# Designing a nanobody against a TfoX C-terminal domain

The target is a TfoX C-terminal domain-containing protein from Gimesia.

Target sequence: MAADALQDSIPIEKLRNLGPKSAHWLQQVGIRTCGDLKQTGAVAAYLLVKQQQTRCSLNLLYALQGALTGVHWNQLTEKTRQQLRAEARSE

Starting nanobody, numbered sequentially along the chain: QVQLQESGGGLVQAGGSLRLSCAASGSSISTGVSTWYRQAPGKQREWVATMNINGHAAYASSVEGRFTLSRDNAKNTVYLQMNSLKPEDTAVYYCNLFSGYKSYWGQGTQVTVSS

The two are predicted to dock like this:
Amino acid sequence: MAADALQDSIPIEKLRNLGPKSAHWLQQVGIRTCGDLKQTGAVAAYLLVKQQQTRCSLNLLYALQGALTGVHWNQLTEKTRQQLRAEARSE
Amino acid sequence: QVQLQESGGGLVQAGGSLRLSCAASGSSISTGVSTWYRQAPGKQREWVATMNINGHAAYASSVEGRFTLSRDNAKNTVYLQMNSLKPEDTAVYYCNLFSGYKSYWGQGTQVTVSS
Repeated sequence: MAADALQDSIPIEKLRNLGPKSAHWLQQVGIRTCGDLKQTGAVAAYLLVKQQQTRCSLNLLYALQGALTGVHWNQLTEKTRQQLRAEARSE
Repeated sequence: QVQLQESGGGLVQAGGSLRLSCAASGSSISTGVSTWYRQAPGKQREWVATMNINGHAAYASSVEGRFTLSRDNAKNTVYLQMNSLKPEDTAVYYCNLFSGYKSYWGQGTQVTVSS
């Protein structure tokens, strides 16, 4: 309970994989903490940022998934990356 | 079918207040992300404010401290309270709901702030 509460309240700029630019973009879509990101999900968060930031790349999608699962973005498998890309296009 | 209906726009003097409403049907606002945008003639559409699923709001720097987002889940409606209005706030205001990885847009409501 205490560990989960601290993780959820951690500011988005403190999460691995996320730099100052991506943290700023997430904050502009109302994602300010790890808890906000958990509830939003990586794919939805990426799509929200992309609506406002046309220069946003798929690297943000991978960084968000890695941040949520506790891994560096470059360690996501290609299968996982394909699933994320497919979900981001499922309209 | 998801539909959004904006209302509450109008003509107001500088320093005045308006409250915009965005009523949704066909989808719940409580499971989506609601955003207000605005567009003045001849300009690109500008982000104004966003409310995430947790109810946390973020605002553009030009409106922070003057505009407040809220929602009423029972009425399935998002509100934008606009205080201390300035002529530069004059624009058509659009409500957006992002849900199920899709964006839905209303038709807009005109806000005109006279000096």

Every structure here is a prediction, and the effect of each edit is inferred from how the modelled interface is rated, not from measurement.

## The CDR3 and CDR2 contacts

Round 1 gives the binder tyrosine in place of Phe98 and lysine in place of Tyr101, and computed binding goes down sharply. In the starting design, these CDR3 rings cover a greasy helical patch on the target: Phe98 lies against Ala44, Leu47 and Leu48, while Tyr101 touches Val43, Ala44 and Leu47, and both touches and hydrogen-bonds to Glu87. The variant cannot be placed reliably on the target. A hydroxyl and a charge probably suit this patch poorly, though their effects cannot be separated.

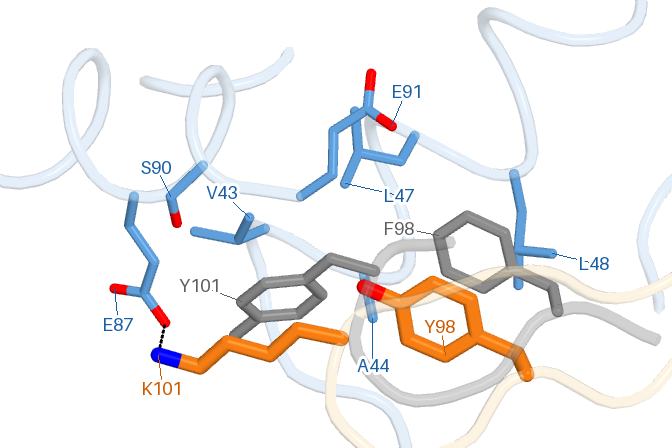
Tyrosine in place of Phe98 and lysine in place of Tyr101 near target Val43, Ala44, Leu47, Leu48 and Glu87, with old side chains gray, new ones orange and target residues blue. The close-ups each come from a single predicted structure, whose polar contacts are dashed; a bond that most other predictions lack is treated as absent in the text.

Round 2 tries tyrosine in place of the binder's Asn54, in CDR2. The design ranks worse. The small amide of Asn54 hydrogen-bonds to target Asp36 and Gln39, and with tyrosine the model finds no dependable binding position. In this setting, the ring may not make up for those bonds.

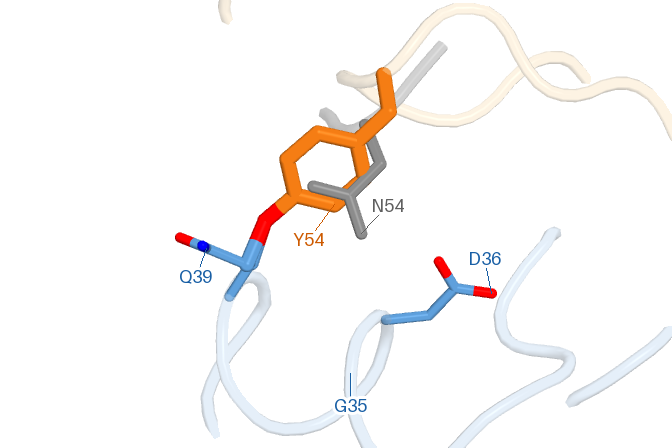
Tyrosine in place of Asn54, with target Gly35, Asp36 and Gln39.

In round 3, the binder takes lysine in place of Thr31, tyrosine in place of Asn54 and valine in place of Ala57. Predicted binding is reduced, and the placement is again uncertain. Neither Thr31 nor Ala57 has a consistent target contact, and changing them does not rescue the tyrosine.

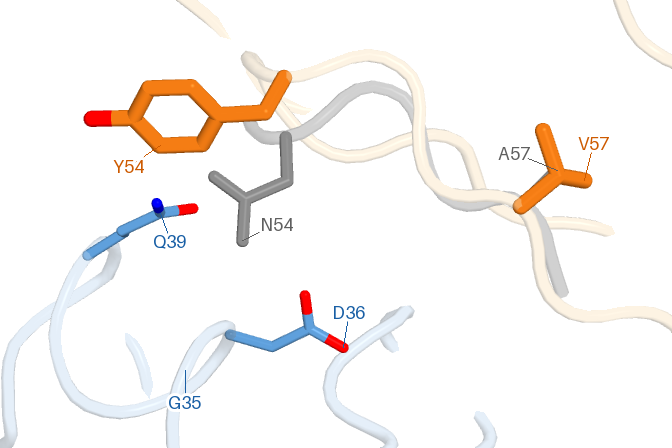
Tyrosine in place of Asn54 and valine in place of Ala57, with target Gly35, Asp36 and Gln39.

With glutamine in place of the binder's Thr50 and glutamate in place of Phe98, round 4 ranks far worse. Thr50, in CDR2, rests against target Val29, and Phe98 covers the leucine-rich patch. No trustworthy complex emerges. Burying a carboxylate against leucines is costly, so the glutamate is the likelier cause, but the glutamine may contribute.

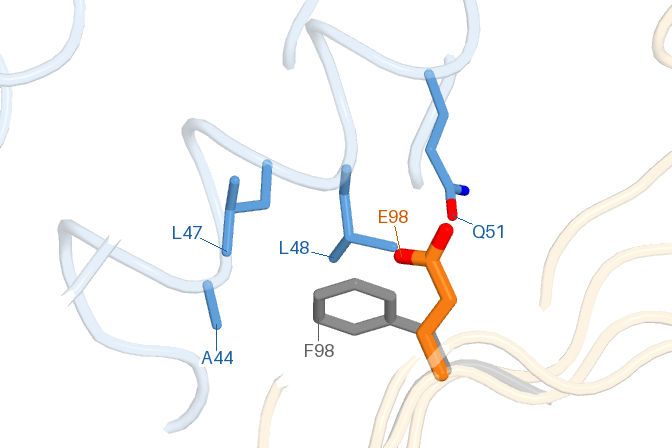
Glutamate in place of Phe98, laid onto the earlier design's pose, with target Ala44, Leu47, Leu48 and Gln51.

Round 5 combines isoleucine in place of the binder's Val33, tyrosine in place of Asn54 and leucine in place of Phe98. Computed binding goes up, and this becomes the running best, with all three edits carried forward. Ile33, in CDR1, keeps the contact with target Leu48, and Leu98 touches Ala44, Leu47 and Leu48 as the phenylalanine did. Tyr54 leans on target Gln39 without the asparagine's hydrogen bonds.

The nanobody also shifts on the target. Its framework Arg45 gains hydrogen bonds to target Gln52 and the backbone of Gln51, and its Trp47 reaches target Val29. In exchange, binder Thr50 leaves Val29, and hydrogen bonds are lost from binder Asn52 to the target's Gly30 backbone and from binder Tyr101 to Glu87. The tyrosine that ranks worse alone is now part of a better design, perhaps because the new seating accommodates it. This round cannot apportion the credit.

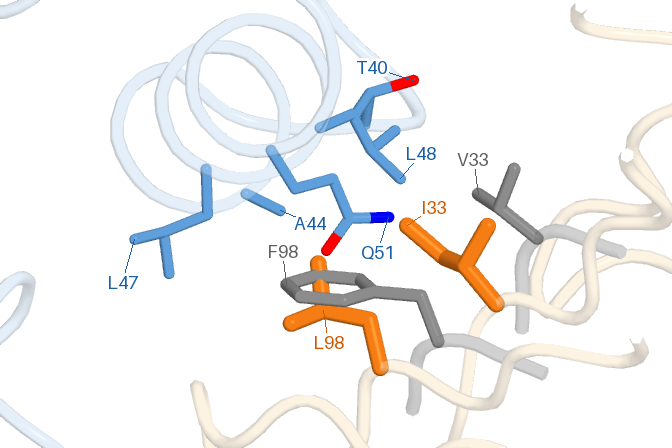
Leucine in place of Phe98 and isoleucine in place of Val33, with target Thr40, Ala44, Leu47, Leu48 and Gln51.

Round 6 puts serine in place of both Tyr54 and Leu98 in the binder, and predicted binding is greatly reduced. The model no longer settles on a complex. Serine is probably too short and polar to replace either the ring against target Gln39 or the leucine against Ala44, Leu47 and Leu48.

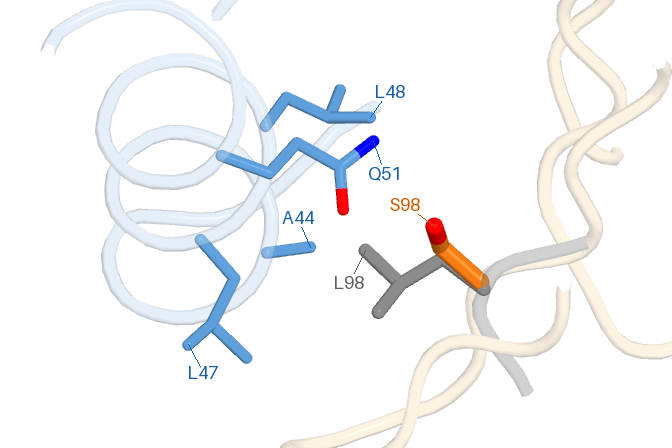
Serine in place of Leu98, laid onto the earlier design's pose, with target Ala44, Leu47, Leu48 and Gln51.

## CDR3 and the helix carrying target Leu48 and Gln51

Tyrosine in place of the binder's Asn96 makes round 7 rank worse than the running best. Asn96 hydrogen-bonds to target Gln51, whereas the tyrosine merely rests against it. The bond from binder Arg45 to target Gln52 also disappears. This polar stretch of helix seems to prefer a compact hydrogen-bonding partner to a bulky ring.

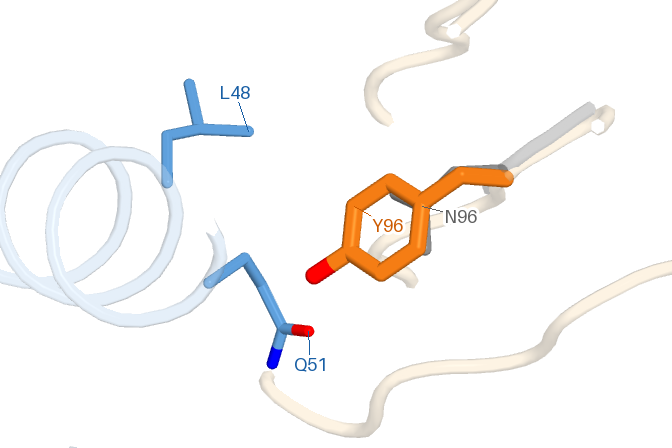
Tyrosine in place of Asn96, with target Leu48 and Gln51.

Round 8 has valine in place of the binder's Leu98. Computed binding goes down steeply, and the nanobody's position becomes uncertain. Valine is still hydrophobic, but it is shorter and branches next to the backbone, so it may fail to reach across target Ala44, Leu47 and Leu48.

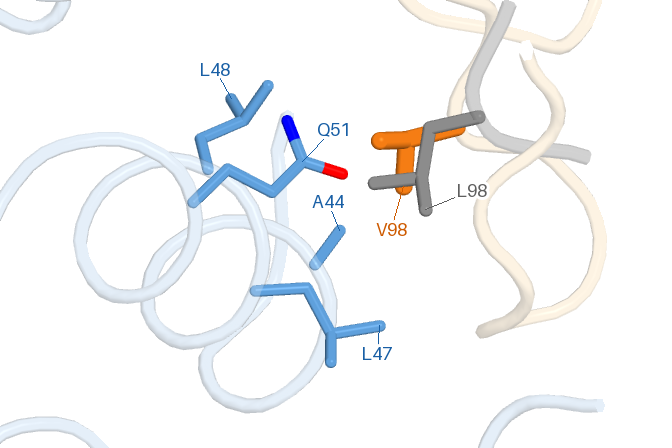
Valine in place of Leu98, with target Ala44, Leu47, Leu48 and Gln51.

In round 9, phenylalanine returns in place of the binder's Leu98, and the design ranks far worse, with no reliable placement. Phenylalanine covers these same target residues in the starting design, so the patch can accept a ring. Alongside binder Ile33 and Tyr54, however, leucine is strongly preferred, perhaps because the shifted nanobody leaves less room. The best side chain at one position can depend on the others.

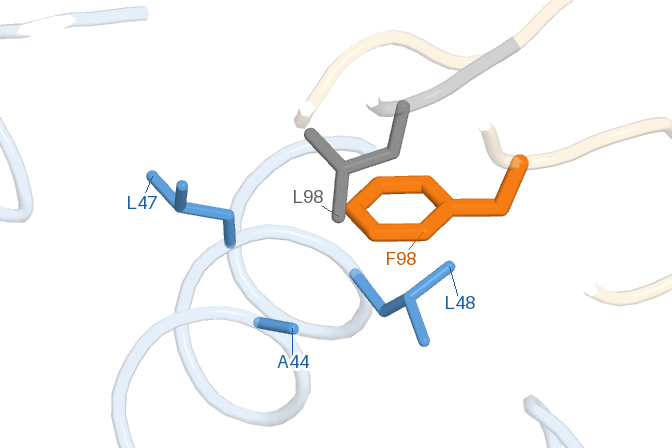
Phenylalanine in place of Leu98, with target Ala44, Leu47 and Leu48.

## The target's C-terminal end and the region around Gln39

Round 10 places glutamine in place of the binder's Lys102, in CDR3, and predicted binding is essentially unchanged. The lysine lies along target Ser90 and Glu91. Glutamine keeps touching Ser90 and hydrogen-bonds to its backbone, but leaves Glu91. The positive charge appears dispensable here, and the running best stays as it is.

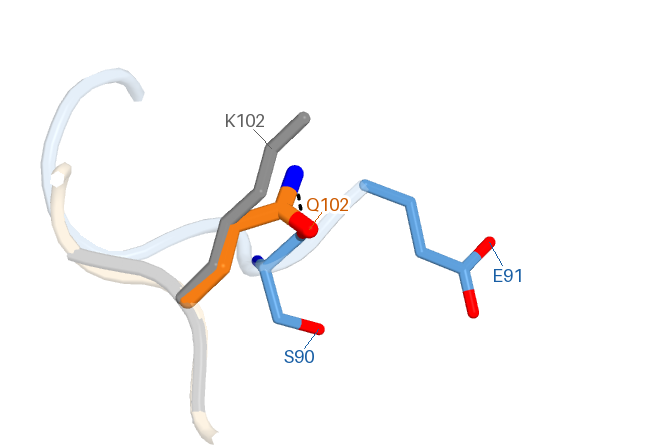
Glutamine in place of Lys102, with target Ser90 and Glu91.

Computed binding goes down in round 11, with tryptophan in place of the binder's Tyr54. Both rings lie against target Gln39, so the larger one finds no new partner. The contacts do not explain the drop.

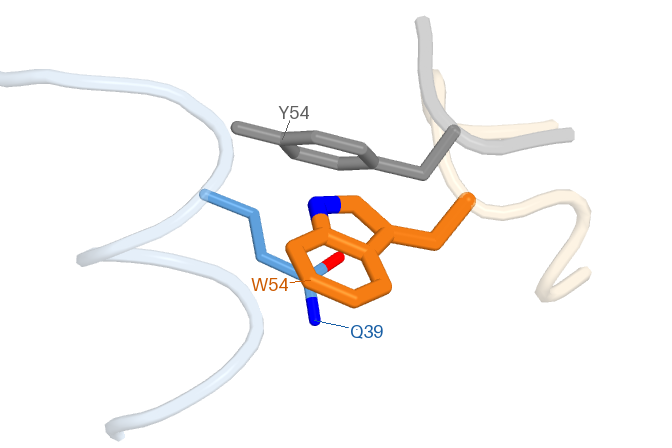
Tryptophan in place of Tyr54, with target Gln39.

Round 12 makes three binder edits: aspartate in place of Asn52, aspartate in place of Asn96 and valine in place of Tyr101. It ranks far worse. In the running best, Asn52 hydrogen-bonds to target Gln39, Asn96 does the same with Gln51, and Tyr101 spans Val43, Ala44, Leu47 and Glu87. The variant has no dependable position. Aspartate lacks asparagine's hydrogen-bond donor, and valine covers much less surface than tyrosine, so any of these edits could be responsible.

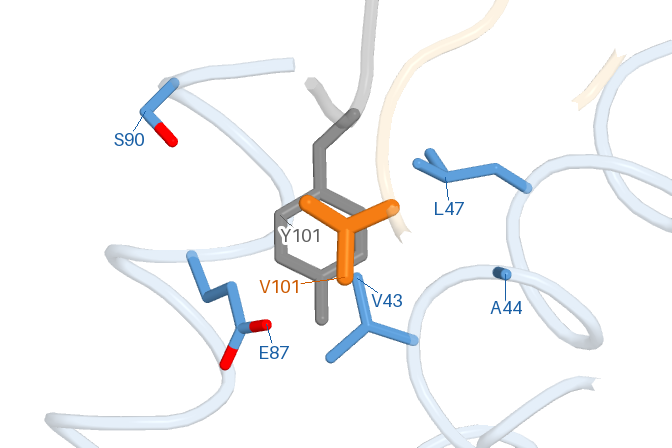
Valine in place of Tyr101, with target Val43, Ala44, Leu47, Glu87 and Ser90.

Round 13 introduces lysine in place of the binder's His56, in CDR2, and predicted binding is improved. The histidine hydrogen-bonds to target Gln39, while the lysine forms a salt bridge with Asp36 instead. As the only edit, it earns the credit, probably because its long, positively charged side chain complements the carboxylate. Lys56 joins the running best.

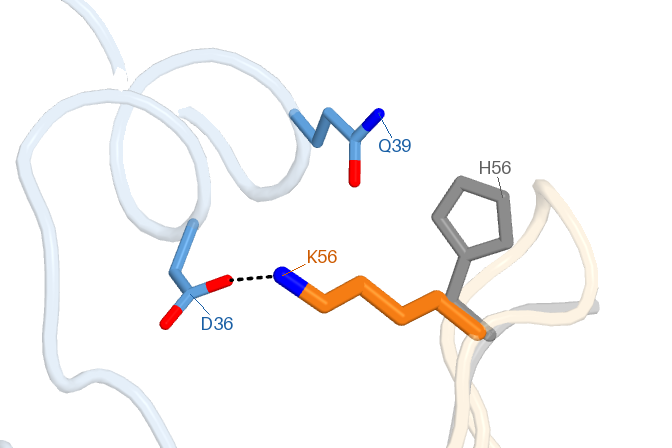
Lysine in place of His56, with target Asp36 and Gln39.

For round 14, the binder carries histidine in place of Tyr54 and arginine in place of Tyr101. Computed binding goes down a long way. His54 still touches target Gln39. Arg101 stays beside target Glu87 but gives up the tyrosine's contacts with Val43, Ala44 and Leu47. Uncovering that hydrophobic surface is the likelier cause, although the histidine's share is unknown. An opposite charge nearby does not by itself make a good edit.

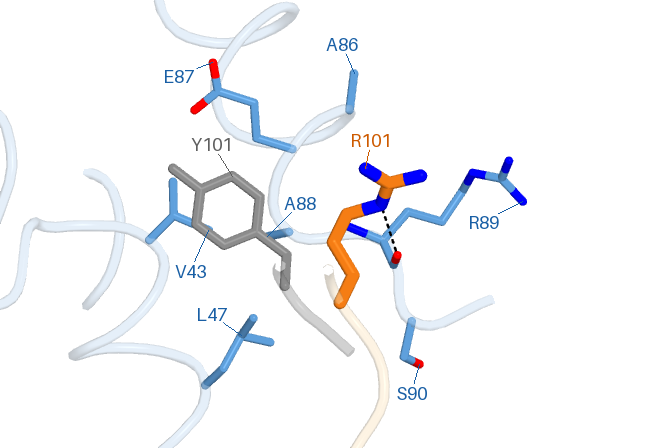
Arginine in place of Tyr101, with target Val43, Leu47 and the stretch from Ala86 to Ser90.

Round 15, with valine in place of the binder's Ser99 and arginine in place of Lys102, ranks about level with the running best and is not kept. Position 99 has no lasting target contact with either side chain. Arg102 keeps the lysine's contacts with target Ser90 and Glu91 and adds hydrogen bonds to their backbone. Such bonds may be worth little at a chain end, which is often mobile and exposed to water.

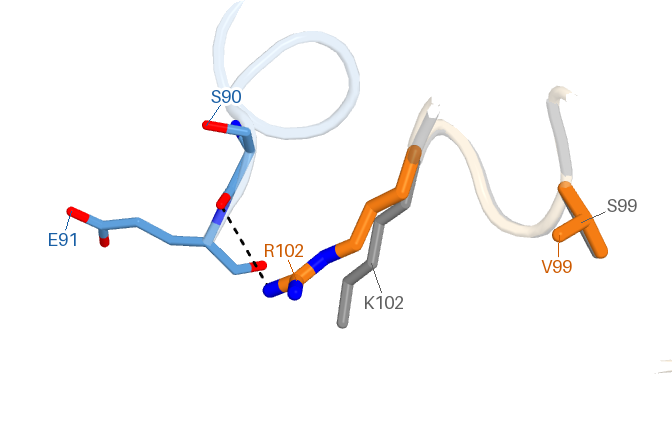
Arginine in place of Lys102 and valine in place of Ser99, with target Ser90 and Glu91.

## The hydrophobic patch and the loop carrying target Gly30 and Arg32

In round 16, proline stands in place of the binder's Leu98. Predicted binding is severely reduced, and the model cannot seat the nanobody with any certainty. Proline probably lacks the reach to cover target Ala44, Leu47 and Leu48, and its constrained backbone may also distort CDR3.

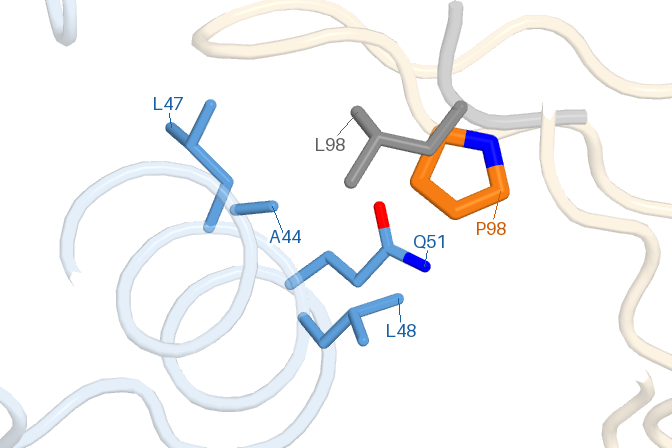
Proline in place of Leu98, laid onto the earlier design's pose, with target Ala44, Leu47, Leu48 and Gln51.

Round 17 pairs glycine in place of the binder's Tyr59 with glutamine in place of Lys102. Computed binding stays about the same, and neither edit is kept. Position 59, in CDR2, hydrogen-bonds to target Arg32 through its backbone, which glycine does equally well. Gln102 again bonds to the backbone of target Ser90, this time touching Glu91. Neither original side chain seems essential to the interface.

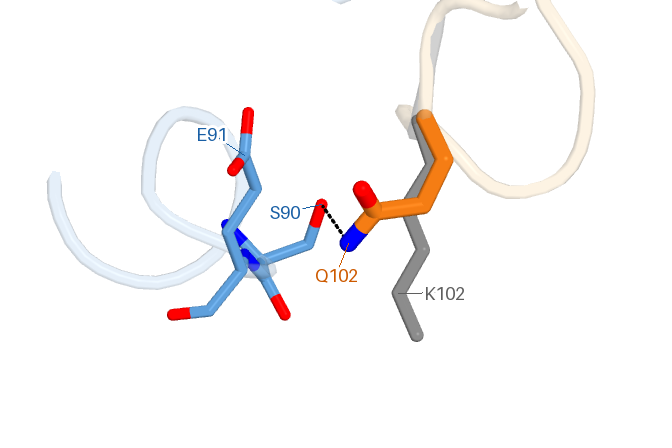
Glutamine in place of Lys102, with target Ser90 and Glu91.

Round 18 brings alanine in place of the binder's Gly32 and asparagine in place of Ala58, and the design ranks better. Ala58, in CDR2, only touches target Gly30. Asn58 keeps that contact and adds hydrogen bonds to the Gly30 backbone and to Asp36, as suits an amide between an exposed loop and an acidic side chain. Binder position 32, in CDR1, has no consistent target contact before or after. Asn58 is thus the likelier source of the gain, though it is not tested alone. Both edits enter the running best.

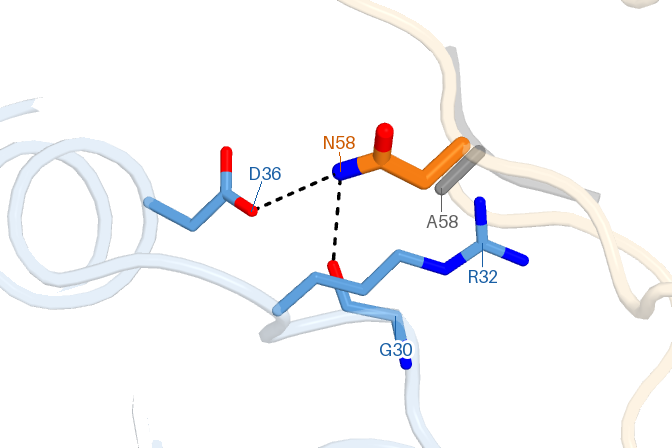
Asparagine in place of Ala58, with target Gly30, Arg32 and Asp36.

Round 19 tests isoleucine in place of the binder's Ser34 and valine in place of Ala57. Predicted binding is effectively unchanged, so the running best stands. Neither position holds a contact with the target, before or after. A salt bridge from the binder's framework Glu64 to target Arg32 is lost, which suggests that this bridge contributes little.

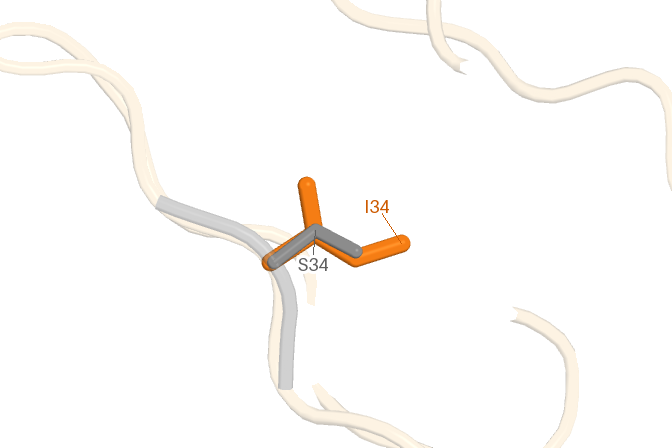
Isoleucine in place of Ser34, with no target residue close enough to be drawn.

## The whole interface

The best design overall is the one from round 18. It differs from the start by Ala32, Ile33, Tyr54, Lys56, Asn58 and Leu98, ranks far better, and has a confidently predicted interface.

Final nanobody: QVQLQESGGGLVQAGGSLRLSCAASGSSISTAISTWYRQAPGKQREWVATMNIYGKANYASSVEGRFTLSRDNAKNTVYLQMNSLKPEDTAVYYCNLLSGYKSYWGQGTQVTVSS

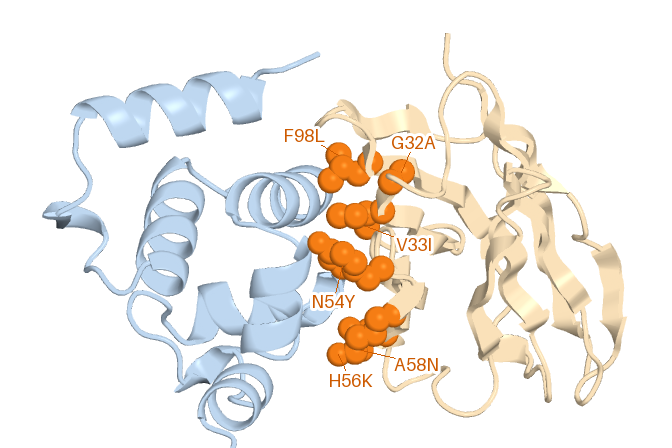
The final complex, with the target pale blue, the binder pale orange and the side chains that differ from the start shown as orange spheres.

Above all, the predictions favor well-fitted hydrophobic cover for target Val43, Ala44, Leu47 and Leu48, supplied by binder Leu98 and Tyr101, with Ile33 alongside. In the later designs, position 98 needs leucine: valine, proline and phenylalanine each rank far worse. Every variant lacking Tyr101 also ranks far worse, though each carries other edits too.

Around this core, the predictions favor matched polar partners. Target Asp36 takes a positive charge from binder Lys56 and a hydrogen bond from Asn58, which also bonds to the Gly30 backbone. Target Gln39 is met by binder Asn52 and Tyr54, the tyrosine being favored only in the company of Ile33 and Leu98. Target Gln51 suits the small amide of binder Asn96, with further hydrogen bonds from Tyr37 and Ser103. The binder's framework Trp47 covers target Gln28, Val29 and Gly30.

Binder position 102 accepts lysine, glutamine or arginine, and the edits tried at 34, 57, 59 and 99 make little predicted difference. The predictions argue against short, polar or charged side chains facing the hydrophobic patch, against tyrosine at binder position 96 and tryptophan at 54, and against counting on extra hydrogen bonds to the target's C-terminal end.